# An antibody Fv against a Neisseriaceae SMI1/KNR4 family protein

The target, an SMI1/KNR4 family protein, had this sequence: MLDNLYPDVVLLAGGGQTPSCPVPPISPAPPPDYRALLRHPDDFEFSVNGCCVRIWNAAGCLGSVDNQHFGGFHAIKRHLPQALAMGDDGGGGLFLHMAGAAGKGLYYCRAADLDAAEAVKIADSLRGLLAEGQGRAQLAAL

The starting antibody Fv had these chains: VH: QVQLTESGPGLVAPSQSLSITCTVSGFSLTNYDVHWVRQPPGKGLEWLVVIESSGYTSYNSALKSRLSISKDNSKSQVFLKMNSLQTDDTAMYYCARDETLDYWGQGTTLTVSS VL: DIELTQSPATLSVTPGDSVSLSCRASQSIDYFLHWYQQKSHESPRLLIKYAKELESGIPSRFSGSGSGTDFTLSINSVETEDFGMYFCQQNDEEVHTFGGGTKLEIK

The predicted pose of the binder on its target:
């Protein structure tokens, strides 16, 4: 995936915390294409056709799980218990792996309005977004 | 009720092609991955291929040149094709659901013999 | 490809014994390791997923442990219906692999 990025995707220098080794269990289970990124010492910051798409490593993802579990600022576990938050847009939006009205895939939802009816399917997968050119119109409309 | 059912030709001559179908019910192919796994008589399990809910495919490295997988979501069917069959391709062929292989079909036997 | 090495190849036990089956990965697979039982003339059955999570409907005498490269399936007080083959499988990478299996047989 990372060695075959779509032409409008730029990988920028990321930050974040280095995850534990081995990576502890994450629930719901991360999809296979996201698993390749979980062990990385930094989060991945992508520009996708000029839109910020930050994809968290395991430390970032697990930090989101803590908020989900206790109903923190994101409260994903409370409102979307079958979704896995895996990234953000730097502006209050979350990227979620979930099954929604348009099937299983990568969705976007604002953290302040966590509702399946408000989630917008961006791509069939993270690979679809980063390597296969999916989701450009959907990202532009956000 | 989740079910997977394999159907295939049973007996095939060497150098021919295998075509087998997994028919699924109780779940949608847009939400679940389907895998093919084979088991030669008296031997272990060998993973062959997956087709993901997205349509993405991944293949056993040693068999990639001979395998293809496709699906028809509306018919709830997954199709496996294997070319250039040899006698050591004789096995039970299973389809299984999800990344955890939580449900398996009963399998279909393929015998490759002259 | 990630190799999974199961040991022992065969384990002969009396009903009531407690046993442990080993699965070792050629590189870290974190927790992406699953265990299956296959009885004679049957399809495999998922027992444990994600190293430690017991599948619904599986008796509590089965448990899984380990992470990284070393994994164990434990059966507390083996019952007569437990004899058969046990396989581990990894789905950490796009190419999935099975271990060679452990045969659990009556002594």
């Amino acid at each position: 995936m990372l060695d075959n990025l779509y032409p409008d995707v730029v990988l920028l220098a990321g930050g974040g915390q280095t995850p534990s080794c081995p990576v502890p269990p994450i629930s719901p289970a991360p999809p296979p294409d996201y698993r390749a990124l979980l062990r990385h010492p930094d989060d991945f910051e992508f520009s996708v056709n000029g839109c910020c798409v930050r994809i968290w490593n395991a430390a970032g993802c697990l930090g989101s799980v803590d908020n989900q579990h206790f109903g923190g600022f994101h409260a994903i576990k409370r409102h979307l218990p079958q979704a896995l938050a895996m990234g953000d847009d730097g502006g209050g939006g979350l990227f979620l792996h979930m099954a929604g009205a348009a099937g299983k895939g990568l969705y976007y939802c604002r953290a302040a309005d966590l509702d399946a009816a408000e989630a917008v399917k961006i791509a069939d997968s993270l690979r679809g977004l980063l390597a296969e050119g999916q989701g450009r119109a959907q990202l532009a409309a956000l | 009720q989740v079910q997977l059912t394999e159907s295939g030709p049973g007996l095939v001559a060497p150098s021919q092609s295998l075509s087998i179908t997994c028919t699924v019910s109780g779940f949608s192919l847009t939400n679940y991955d389907v895998h093919w796994v084979r088991q030669p008589p008296g031997k272990g399990l060998e993973w062959l291929v997956v087709i993901e809910s997205s349509g993405y495919t991944s293949y056993n490295s040693a068999l990639k040149s001979r395998l293809s997988i496709s699906k028809d979501n509306s018919k709830s069917q997954v199709f496996l094709k294997m070319n250039s069959l040899q006698t050591d391709d004789t096995a039970m062929y299973y389809c299984a659901r999800d990344e955890t292989l939580d449900y398996w079909g009963q399998g279909t036997t393929l015998t490759v013999s002259s | 490809d990630i190799e999974l090495t199961q040991s022992p190849a065969t384990l002969s036990v009396t009903p009531g014994d407690s046993v442990s089956l080993s699965c070792r990965a050629s590189q870290s697979i974190d927790y992406f390791l699953h265990w299956y039982q296959q009885k004679s003339h049957e399809s495999p059955r998922l027992l444990i997923k994600y190293a430690k999570e017991l599948e619904s409907g599986i008796p509590s005498r089965f448990s899984g442990s380990g992470s990284g490269t070393d994994f164990t399936l434990s059966i507390n007080s083996v019952e007569t219906e437990d004899f058969g083959m046990y396989f581990c499988q990894q789905n950490d990478e796009e190419v999935h692999t099975f271990g060679g299996g452990t045969k659990l047989e009556i002594k």

The site included a proline-rich loop from P22 to P30 and a helix bearing R35 and R39. The light chain faced this region, while much of the heavy chain lay toward K104 and the stretch containing D124, R127 and E132.

Antibody residues carry H: or L: for the heavy or light chain and are numbered sequentially along each. Target residues have no prefix. All structures and binding outcomes here were computed, not measured. Each variant was built on and compared with the incumbent, the best design up to that point.

## H:N31W/H:E99D/L:D92I

H:N31 hydrogen-bonded to the backbone of K104, while H:E99 and L:D92 formed salt bridges with R35 and R39, respectively. Predicted binding was much weaker with the three mutations, and no reliable pose emerged. Shortening one acid and removing another may have left the arginines poorly paired, though the bulky tryptophan could also have interfered.

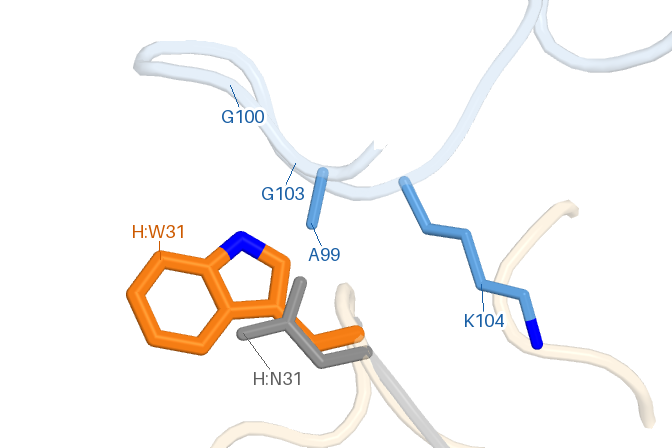
H:N31W is shown near G103 and K104, with the old side chain gray, the new one orange and target residues blue. Dashes in these pictures mark polar contacts in a single prediction; the description keeps to bonds found in a majority of the models.

## H:E52L/L:F32Y/L:E94Y

H:E52 grazed P32, L:F32 rested against R35, and L:E94 paired with R127. This variant had far lower predicted affinity and could not be placed with confidence. It removed two negative charges facing an arginine-rich site and added a hydroxyl to a contacting ring, any of which could have mattered.

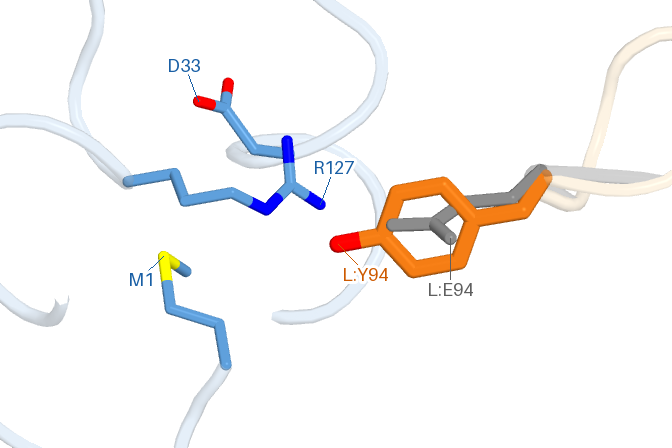
L:E94Y is shown near D33 and R127, with the variant overlaid on the incumbent's pose.

## H:Y56K/L:D30G

H:Y56 lay against R127. L:D30 touched P22 and V23, hydrogen-bonded to the V23 backbone and formed a salt bridge with R39. Replacing both made predicted binding weaker.

Neither new residue held a steady contact, and L:E94 lost its bridge to R127. New hydrogen bonds from H:T30 to K104 and from L:Y31 to P24, plus contact between L:F32 and V23, apparently did not compensate. Glycine had no side chain to take over the aspartate's several roles, a plausible part of the cost.

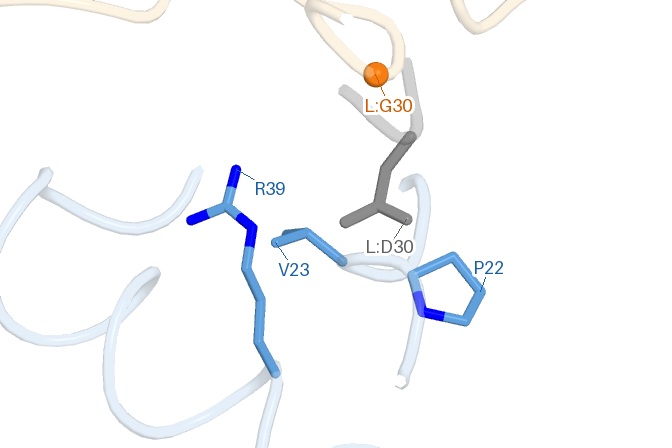
L:D30G is shown beside P22, V23 and R39.

## L:D30L/L:Y50M/L:D92Y

L:D30 and L:D92 both paired with R39, and L:Y50 contacted A29. Predicted affinity fell steeply, leaving no trustworthy pose. The loss of both acidic partners of R39 was a likely cause, although the methionine's effect could not be separated.

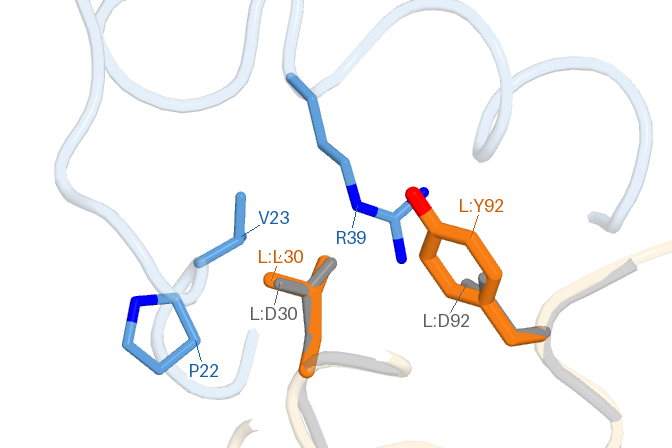
L:D30L and L:D92Y are shown near P22, V23 and R39, overlaid on the incumbent's pose.

## L:Y31W/L:Y50F

L:Y31 covered V23, P24 and P25 and hydrogen-bonded to the I26 backbone, while L:Y50 met A29. Predicted binding was stronger, and this variant became the incumbent.

L:W31 kept the three packing contacts, reached A29 and P30, and hydrogen-bonded to the V23 backbone instead. L:F50 stayed on A29, and L:F32 gained contact with V23. Proline rings pack well against aromatic faces, so the broader indole offered a reasonable explanation, though the two mutations were not tested apart.

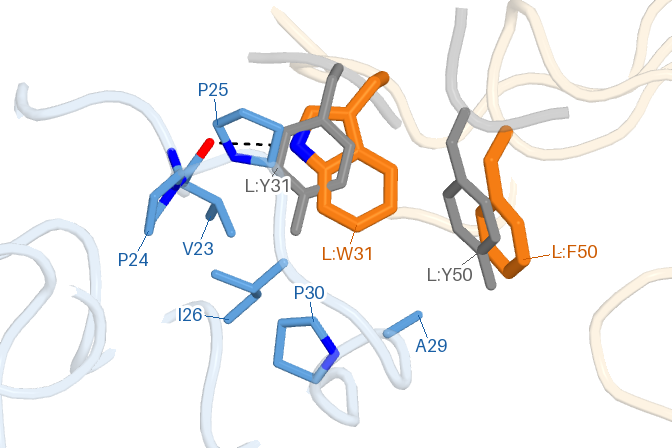
L:Y31W and L:Y50F are shown along V23, P24, P25, I26, A29 and P30.

## H:N31H/H:E52M

In the new incumbent, H:N31 still bonded to the K104 backbone, and H:E52 brushed R127. The mutations gave much weaker predicted binding. The pose shifted, leaving H:H31 just touching P22 and H:M52 without a consistent partner. The asparagine's hydrogen bond may have helped to position the heavy chain.

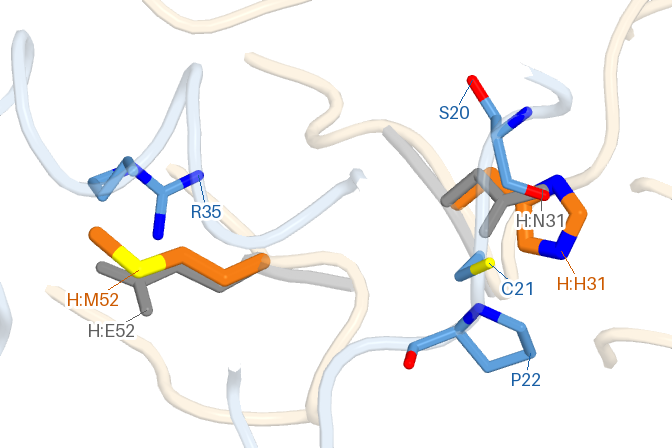
H:N31H and H:E52M are shown with S20, C21, P22 and R35, with the old binder overlaid on the new pose.

## H:Y56L/L:W31Y

H:Y56 sat against R127, and L:W31 spanned the proline-rich loop. With leucine at the first position and tyrosine restored at the second, predicted affinity was far lower.

H:L56 only skimmed S125, R127 and E132. L:Y31 resumed its original contacts, giving up A29 and P30, and L:F32 lost V23. Reduced packing on both chains probably contributed.

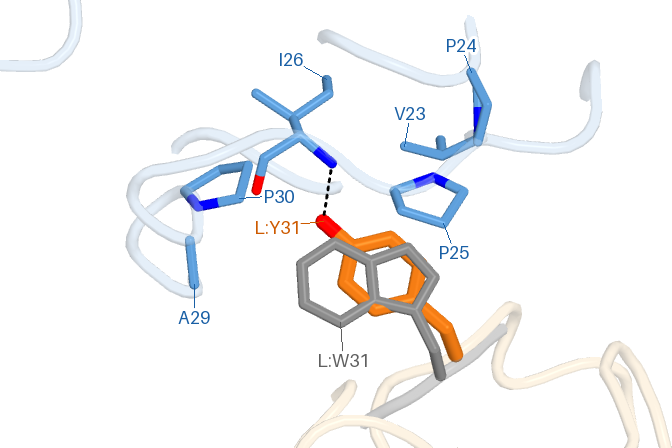
L:W31Y is shown against the loop from V23 to P30.

## H:T30V/H:S54L/L:D30F

H:T30 lightly touched G103 and K104, H:S54 met D124, and L:D30 linked the loop to R39. Much weaker binding was predicted, with no dependable pose. All three mutations put hydrophobic groups near charged residues or backbone, where they may have displaced water without replacing its hydrogen bonds.

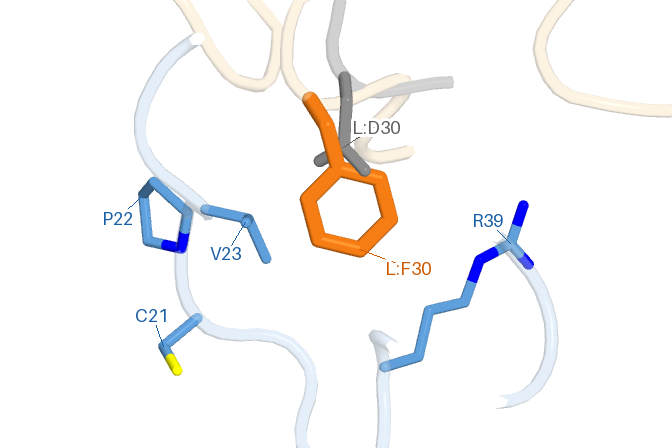
L:D30F is shown near P22, V23 and R39.

## L:F32Y

L:F32 was nestled among V23, P30 and R35. Adding a single hydroxyl sharply lowered predicted affinity, and the pose became uncertain. The space probably lacked room or a hydrogen-bonding partner for that group. This mutation might also have been enough to explain the earlier result with H:E52L/L:F32Y/L:E94Y.

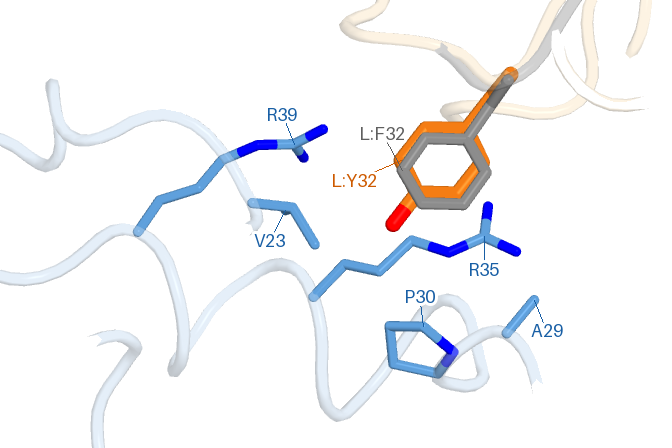
L:F32Y is shown among V23, P30 and R35, overlaid on the incumbent's pose.

## H:S54A/L:D30I

H:S54 contacted D124, and L:D30 engaged P22, V23 and R39. Predicted binding proved far weaker, and the complex had no convincing arrangement. Isoleucine could supply neither the aspartate's salt bridge nor its side-chain hydrogen bonding, but loss of the serine hydroxyl may have counted too.

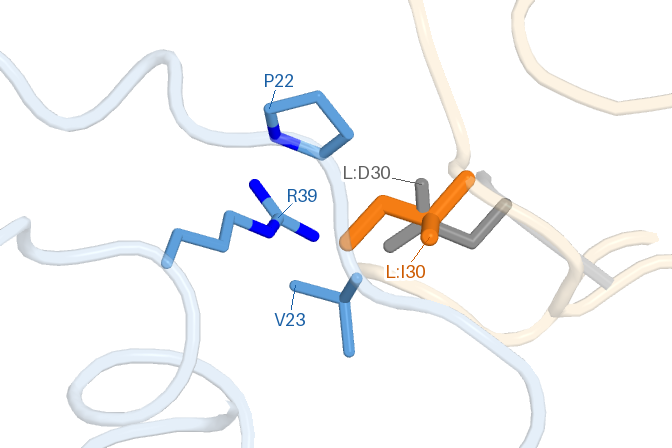
L:D30I is shown next to P22, V23 and R39.

## H:Y56R/L:F50Y/L:E93I

H:Y56 leaned on R127, L:F50 touched A29, and L:E93 had no lasting target contact. The combination had higher predicted affinity and replaced the incumbent.

H:R56 formed a salt bridge with E132, despite lying close to the like-charged R127, and H:S53 came into contact with K104. L:Y50 kept A29, while L:I93 still made no steady contact. The new bridge was the most visible candidate for the gain. Positive charge alone seemed insufficient, since lysine had found no partner here; arginine's longer reach and flat guanidinium may have suited the position better.

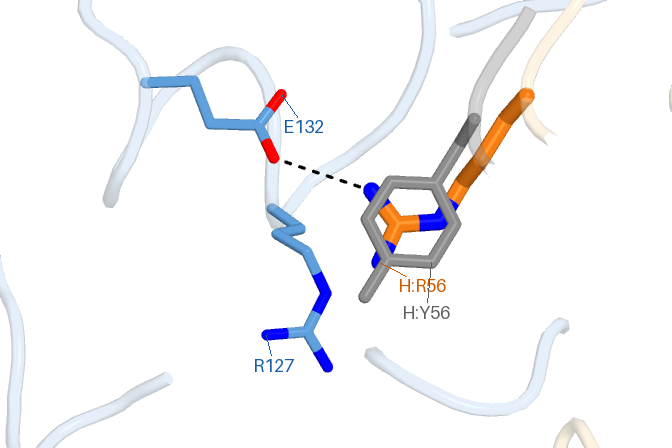
H:Y56R is shown with R127 and E132.

## L:D92Y

L:D92 now formed salt bridges with both R35 and R39, and its backbone hydrogen-bonded to R35. Tyrosine made predicted binding much weaker. It offered only a hydrogen bond to R39, and L:D30 lost its packing against V23. A neutral ring was apparently a poor substitute for a carboxylate between two arginines, consistent with both earlier variants that removed this acid.

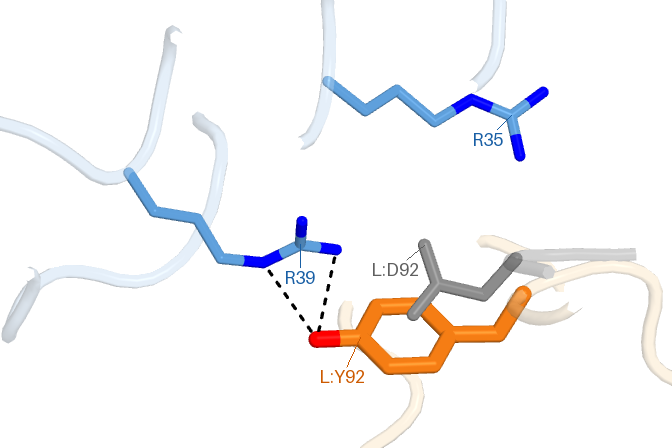
L:D92Y is shown beside R35 and R39.

## L:N91S

L:N91 hydrogen-bonded to R35 through its backbone. With serine, predicted binding was stronger, and the variant became the incumbent. The backbone bond persisted, and H:S53 lost its contact with K104. These contacts did not explain the improvement.

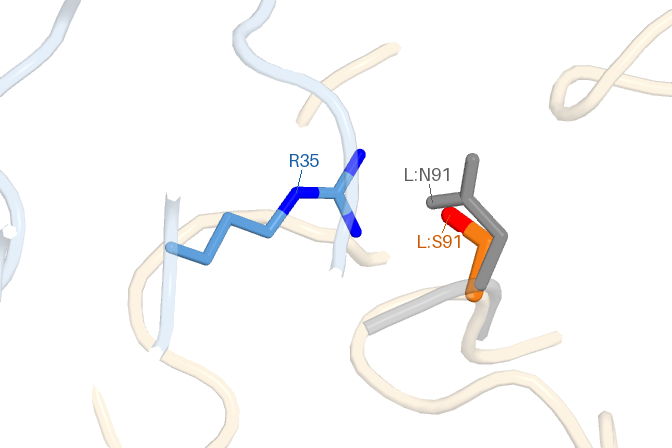
L:N91S is shown near R35.

## H:T30N/L:D30N/L:F32L

H:T30 shared a backbone-to-backbone hydrogen bond with K104, L:D30 held P22, V23 and R39, and L:F32 touched V23, P30 and R35. Predicted affinity dropped a long way.

H:N30 preserved the backbone bond. L:N30 kept its packing and hydrogen bond with V23 but lost P22 and the R39 salt bridge, while L:L32 retained only R35. The two light-chain mutations were therefore the likelier causes.

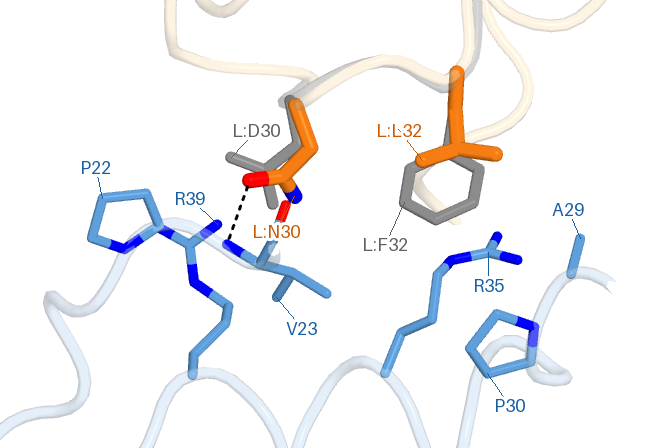
L:D30N and L:F32L are shown with P22, V23, P30, R35 and R39.

## L:F32L

Here L:F32, in contact with V23, P30 and R35, was the only residue changed. Predicted binding was far weaker. Leucine reached R35 alone, and L:D30 slipped away from P22. With the tyrosine result, this suggested a close fit to phenylalanine: leucine filled too little space, and a hydroxyl was not accommodated. It also meant that the preceding variant could not establish the cost of L:D30N.

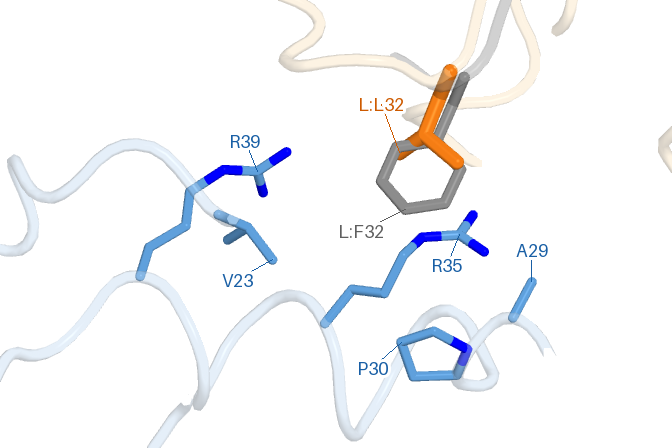
L:F32L is shown among V23, P30 and R35.

## The best design

The best design carried H:Y56R/L:Y31W/L:N91S/L:E93I, with L:Y50 back to its starting identity. Its predicted binding was much stronger than that of the starting Fv, and its interface was modelled with confidence.

Its sequences were: VH: QVQLTESGPGLVAPSQSLSITCTVSGFSLTNYDVHWVRQPPGKGLEWLVVIESSGRTSYNSALKSRLSISKDNSKSQVFLKMNSLQTDDTAMYYCARDETLDYWGQGTTLTVSS VL: DIELTQSPATLSVTPGDSVSLSCRASQSIDWFLHWYQQKSHESPRLLIKYAKELESGIPSRFSGSGSGTDFTLSINSVETEDFGMYFCQQSDIEVHTFGGGTKLEIK

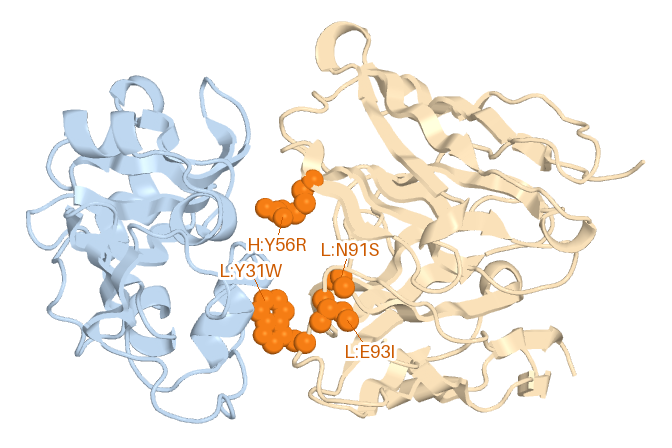
The whole complex is shown with the target pale blue, the binder pale orange and side chains that differ from the start as orange spheres.

## What the target wants from a binder

The predictions favored aromatic cover over the proline-rich loop. Tryptophan at L:31 lay across V23 to I26, A29 and P30 and hydrogen-bonded to the loop backbone. L:32 needed phenylalanine rather than tyrosine or leucine, while either tyrosine or phenylalanine at L:50 could meet A29.

Around R35 and R39, they favored acids: L:D30, L:D92 and H:E99. The evidence was firmest for L:D92, which was changed alone. Every variant lacking L:D30 had lower predicted affinity, but each carried other mutations. Serine was preferred to asparagine at L:91, where the contact ran through the backbone.

On the heavy chain, the favored arrangement placed arginine at H:56 to reach E132, kept H:S54 against D124, and bonded H:T30 and H:N31 to the K104 backbone. These preferences rested on combined mutations and were less certain. Overall, the predictions argued against trading the acids at R35 and R39 for neutral or hydrophobic side chains, and against altering the ring at L:32.